Side-chain replacements in a minibinder against a Corynebacterium phosphopantetheine-binding protein

The target, a phosphopantetheine-binding protein from Corynebacterium or one domain of it, has the sequence MSEPISEPTGQPTEQPPMTLSQLRADIAAILDCDPDALSDDVPLTDQGMDSIRLVTLAENWRLAGYNVQFHVLFEQPYLRQWLAAFAEN

The starting design, a three-helix minibinder of 71 residues, has the sequence SRAERRFERLLRSMSDELLDDLAENFAEALRIHEAKLEERGSERLDAAVRGLAYVLDRVRRFIQERAARNA

Predicted structure:
Amino acid sequence: MSEPISEPTGQPTEQPPMTLSQLRADIAAILDCDPDALSDDVPLTDQGMDSIRLVTLAENWRLAGYNVQFHVLFEQPYLRQWLAAFAEN
Amino acid sequence: SRAERRFERLLRSMSDELLDDLAENFAEALRIHEAKLEERGSERLDAAVRGLAYVLDRVRRFIQERAARNA
């Protein structure tokens, strides 16, 4: 197996992988609610997520150095599914 | 609204390169979802496409306004 390519220069040293706990916290913050108030079994759009909040959140993650796939965010309605939007390094 | 103010702040903080990248990513996502909507219509997918188009339009307007100001 060949080695995969390296991460782009300038970012990678202190980007912990996205965790479900961090994902929940970030979603709660953009929704202006407690992380404990978020339901894993209710679509995020029924919990206040809209296109403006979704894009804001995704871009904040990209600026923090995550590789975020917007496609997953728009297709997957549930919080736990959004973890798949973060490509393995 | 608070959400809209946060969004405007985000755009203001972004470089021209980041704004162009954002717009390109959303244009591609929009095309993919429009194709899916055409193949199989649903109200949820339609709402997602409309939301995506709205955000893309907002980003493109911001890019144009900033470019005009800096010209």
């Amino acid at each position: 197996m060949s080695e995969p390519i390296s991460e782009p220069t300038g970012q990678p040293t202190e980007q912990p992988p996205m965790t479900l706990s961090q994902l929940r916290a970030d979603i709660a913050a953009i929704l202006d609610c407690d992380p404990d108030a978020l339901s894993d079994d209710v679509p995020l759009t029924d919990q206040g997520m809209d296109s403006i909040r979704l894009v804001t959140l995704a871009e904040n993650w990209r600026l923090a150095g995550y590789n975020v796939q917007f496609h997953v965010l728009f297709e997957q309605p549930y919080l736990r599914q959004w973890l798949a939007a973060f490509a393995e390094n | 609204s608070r959400a809209e103010r946060r969004f405007e702040r985000l755009l203001r903080s972004m470089s021209d390169e980041l704004l162009d990248d954002l717009a390109e990513n959303f244009a591609e996502a929009l095309r993919i979802h429009e194709a899916k909507l055409e193949e199989r219509g649903s109200e949820r997918l339609d709402a997602a496409v409309r939301g995506l188009a709205y955000v893309l339009d907002r980003v493109r307007r911001f890019i144009q306004e900033r470019a005009a100001r800096n010209a």

The site is mostly helical. One stretch of the target presents S51, I52, V55, T56, E59, R62 and L63, and another presents F70, H71, F74 and E75; I30 and D32 also take part. Both chains have a valine at position 55. All structures and outcomes here come from computation, and none from experiment. Each design is compared with the current lead, initially the starting design.

The first design combines F7S and L22G. Binder F7, in helix 1, rests on target I52 and V55, and L22, in helix 2, on target E59. The pair appears detrimental to predicted binding. No reliable pose emerges, plausibly because both replacements strip away nonpolar surface.

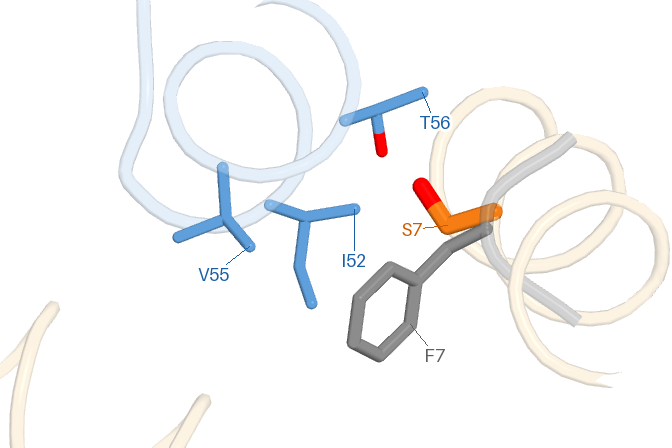
F7S laid onto the earlier design's pose, with the old side chain gray, the new one orange, and target I52, V55 and T56 blue. Dashes in these pictures mark polar contacts in a single prediction; the text follows the consensus of the predictions, so the two can differ.

The next design pairs I32D with V55H. Binder I32, in helix 2, touches target H71, while binder V55, in helix 3, meets target S51, I52 and V55. In modelled binding, the variant is impaired. Its placement is uncertain; burying polar groups where aliphatic ones sat may be costly.

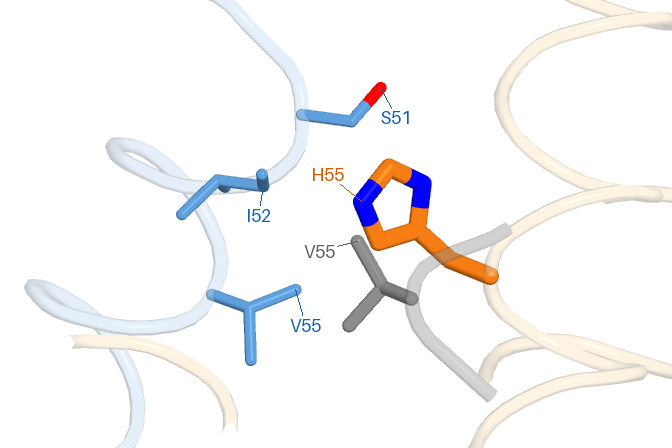
V55H in the binder, with target S51, I52 and V55.

F7G removes the ring that lies on target I52 and V55, and D21P alters a helix 2 residue with no consistent partner. When both are applied, binding is expected to weaken. The complex is not confidently modelled, and either the missing ring or the poor helix propensity of glycine and proline could be responsible.

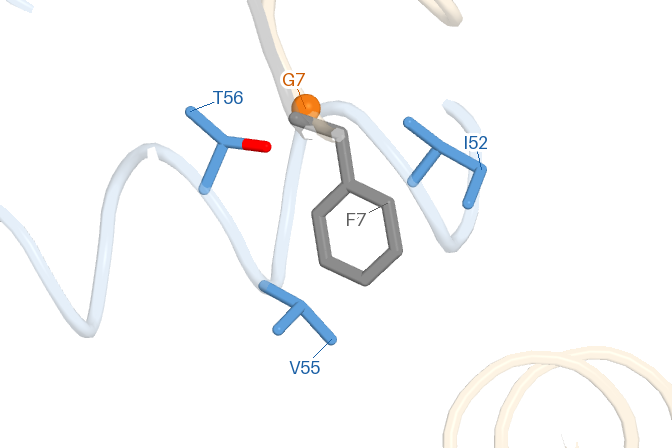
F7G laid onto the earlier design's pose, with target I52, V55 and T56.

H33K changes a helix 2 residue lying against target H71 and E75, while V55L enlarges the binder valine facing target S51, I52 and V55. Introducing them lowers predicted affinity. Without a dependable pose, the contacts cannot explain why.

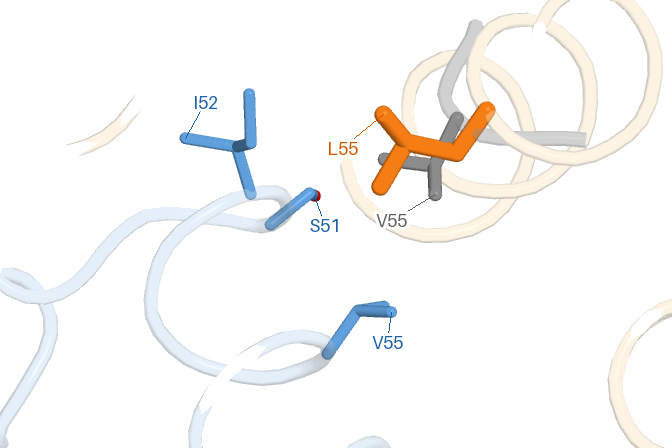
V55L in the binder, with target S51, I52 and V55.

L18P and K36T both fall in helix 2, where L18 grazes target L63 and K36 forms a salt bridge with target E75. In this model, they leave the binder about as good at binding as before, and are not retained. Neither new residue keeps a steady contact, though binder R6 now leans on target I30. The salt bridge seems dispensable here, as exposed ion pairs often are.

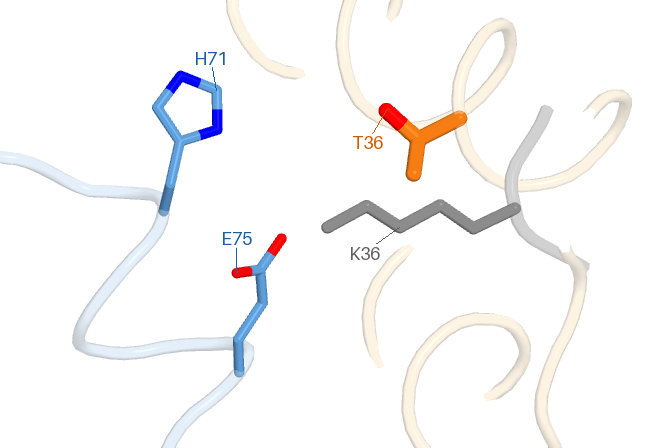
K36T, with target H71 and E75.

F7V and L22M revisit the binder positions that meet target I52 and V55, and target E59, respectively. The combination appears harmful to computed binding. No trustworthy pose results, although both residues remain nonpolar, which suggests that size or shape matters at one or both positions.

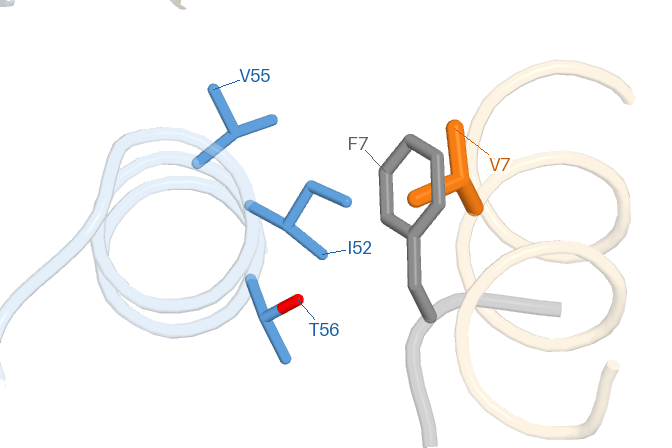
F7V, with target I52, V55 and T56.

Y54W enlarges a helix 3 aromatic that touches target I52. Predicted binding is essentially unchanged, and the tyrosine stays. The tryptophan meets the same I52, so its larger ring apparently finds nothing more to cover.

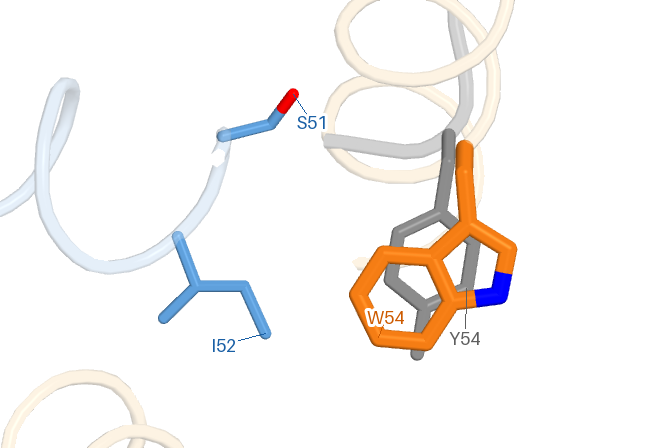
Y54W, with target S51 and I52.

L10M replaces a helix 1 leucine lying against target E59. With it applied, binding is expected to persist at about the same strength. Methionine reaches target T56 as well as E59, but its flexibility may offset the added contact, and the current lead stands.

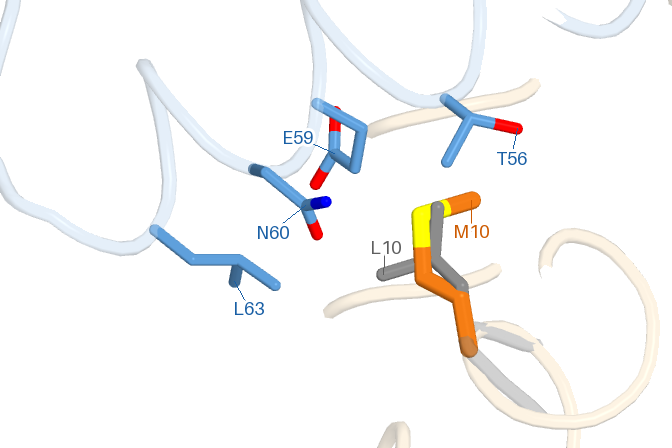
L10M, with target T56, E59, N60 and L63.

L52A shortens a helix 3 residue that presses on target F74. Introducing it greatly raises predicted affinity, and this design becomes the current lead. Alanine still touches F74, while binder L18, F26 and A29 gain packing against target L63, F74 and H71, respectively; binder V55 loses target I52. The leucine probably crowded F74, and a methyl group may let helix 2 settle closer.

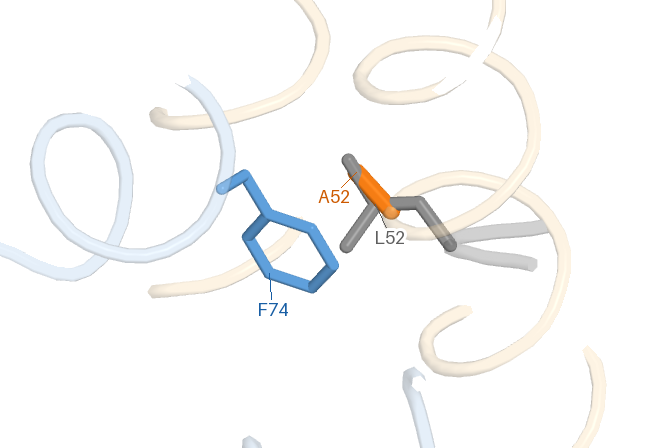
L52A, with target F74.

On this background come N25Q, in helix 2, where asparagine touches target F70, and V55W, where valine touches target S51 and V55. In this model, the pair leaves the binder far better at binding, and both are carried forward. Q25 spans target R62 and F70, and W55 covers target S51, I52, V55 and F74. In helix 1, E4 gains target I52, and R6 and F7 gain target T56, while R2 and R6 let go of target D32 and R6 loses its hydrogen bond to the target I30 backbone. The broad indole plausibly bridges the two stretches of the site, though its share cannot be separated from that of Q25.

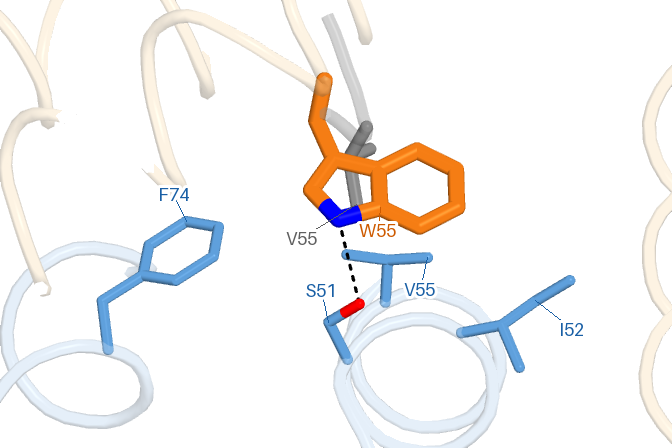
V55W in the binder, with target S51, I52, V55 and F74.

Y54H and W55A follow. Binder Y54 now has no stable partner, whereas W55 lies across target S51, I52, V55 and F74. The pair appears strongly detrimental to predicted binding. H54 only brushes target S51, and A55 scarcely reaches target V55 and F74. Binder R6 returns to its polar contacts with target I30 and D32, and target T56 passes from binder R6 and F7 to L10. Loss of the indole is the likelier cause, but it is not isolated.

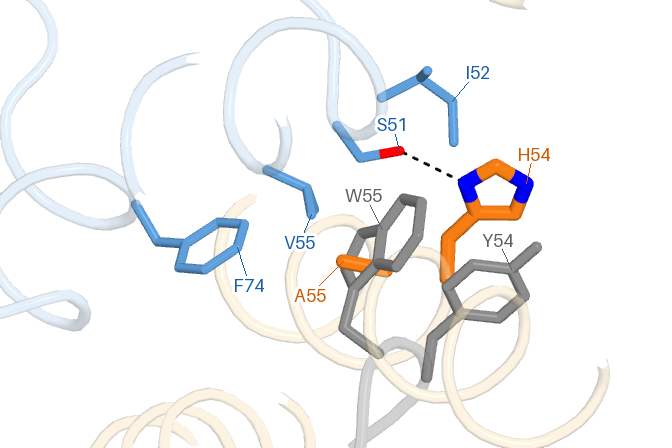
W55A and Y54H, with target S51, I52, V55 and F74.

E4D shortens the binder residue touching target I52, and A52V enlarges the one touching target F74. In computed binding, the variant is severely impaired. It has no convincing pose, which would fit valine crowding F74 as leucine may have done, although E4D could contribute.

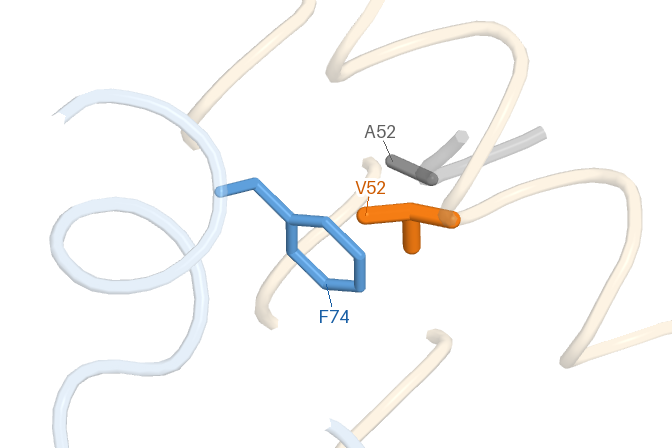
A52V, with target F74.

D21Y and Q25W place aromatics in helix 2, where D21 skims target R62 and Q25 lies on target R62 and F70. When they are applied, modelled binding weakens sharply. No pose can be trusted; the rings may be too bulky for the space beside R62.

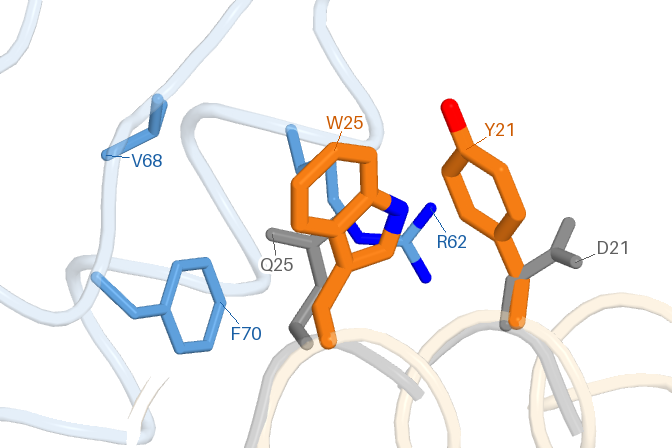
Q25W and D21Y laid onto the earlier design's pose, with target R62, V68 and F70.

R6E reverses the charge of a binder residue resting on target I30 and T56, and Q25V shortens the one on target R62 and F70. Introducing both greatly lowers predicted affinity. The arrangement is unresolved, but glutamate may be repelled by target D32, and branched valine may lack the reach and polarity of glutamine.

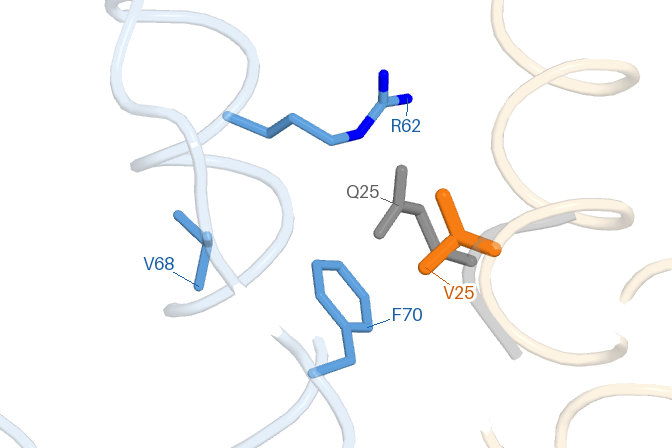
Q25V, with target R62, V68 and F70.

D21Q neutralizes the binder aspartate at the edge of target R62, and I32S replaces the isoleucine on target H71. In this model, they leave the binder much worse at binding. With no secure pose, lost nonpolar cover for H71 and lost attraction to R62 both remain possible causes.

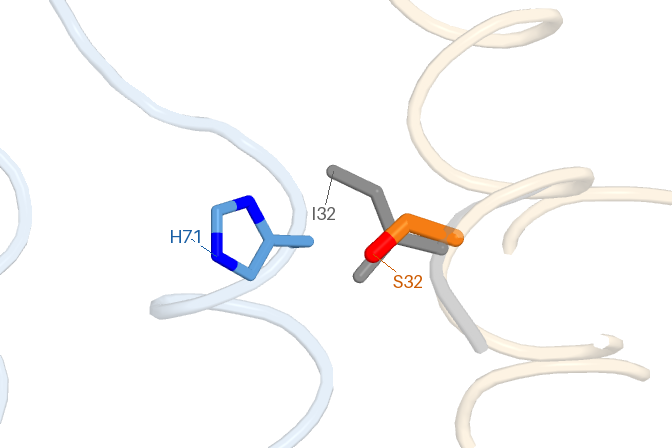
I32S, with target H71.

H33L is paired with R44V. Binder H33 lies on target H71 and F74 and hydrogen-bonds to the H71 backbone, while R44, in helix 3, touches target E75 and P77. The pair appears beneficial to predicted binding and is kept. L33 contacts target H71, F74 and E75, and V44 only grazes E75. Binder K36 and A48 gain packing on E75, as binder L45 loses it and A29 loses F74. Closer nonpolar packing may outweigh the lost hydrogen bond, though neither replacement is tested alone.

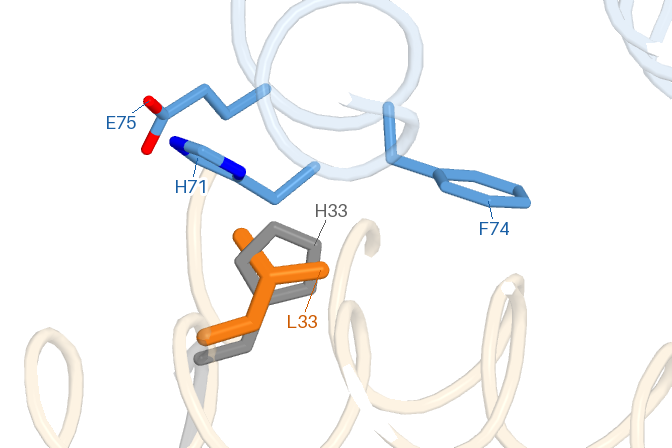
H33L, with target H71, F74 and E75.

The best design overall carries N25Q, H33L, R44V, L52A and V55W. Its interface is confidently modelled, and it is predicted to bind far better than the start. Its sequence is SRAERRFERLLRSMSDELLDDLAEQFAEALRILEAKLEERGSEVLDAAVRGAAYWLDRVRRFIQERAARNA

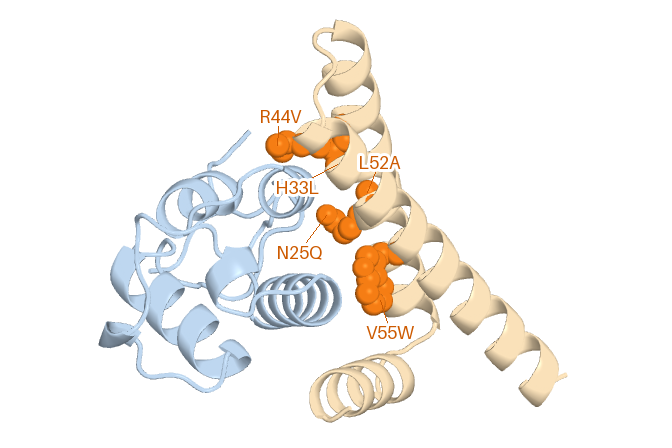
The whole final complex, with the target pale blue, the binder pale orange and the side chains that differ from the start as orange spheres.

The predictions favor a closely fitted, largely nonpolar cover over target I52, V55, F70, H71 and F74. In binder helix 3 they favor a small residue at 52, the only gain traced to a single replacement, beside a tryptophan at 55 that reaches target F74 and hydrogen-bonds to target S51. In helix 2 they favor glutamine at 25 against target R62 and F70, and aliphatic residues at 32 and 33 around target H71. Binder F7 and the unvaried F26 supply aromatic packing on target V55. Binder positions 10, 18, 36 and 54 appear more tolerant, at least in the starting design, and 44 need not be arginine.

The changes to avoid are inferred mostly from paired replacements: in the binder, shrinking F7 or W55, adding bulk at 52, placing tryptophan or valine at 25, making 32 polar, and making 6 acidic. On the whole, the predictions reward side chains sized to the target's surface more than the preservation of any one salt bridge.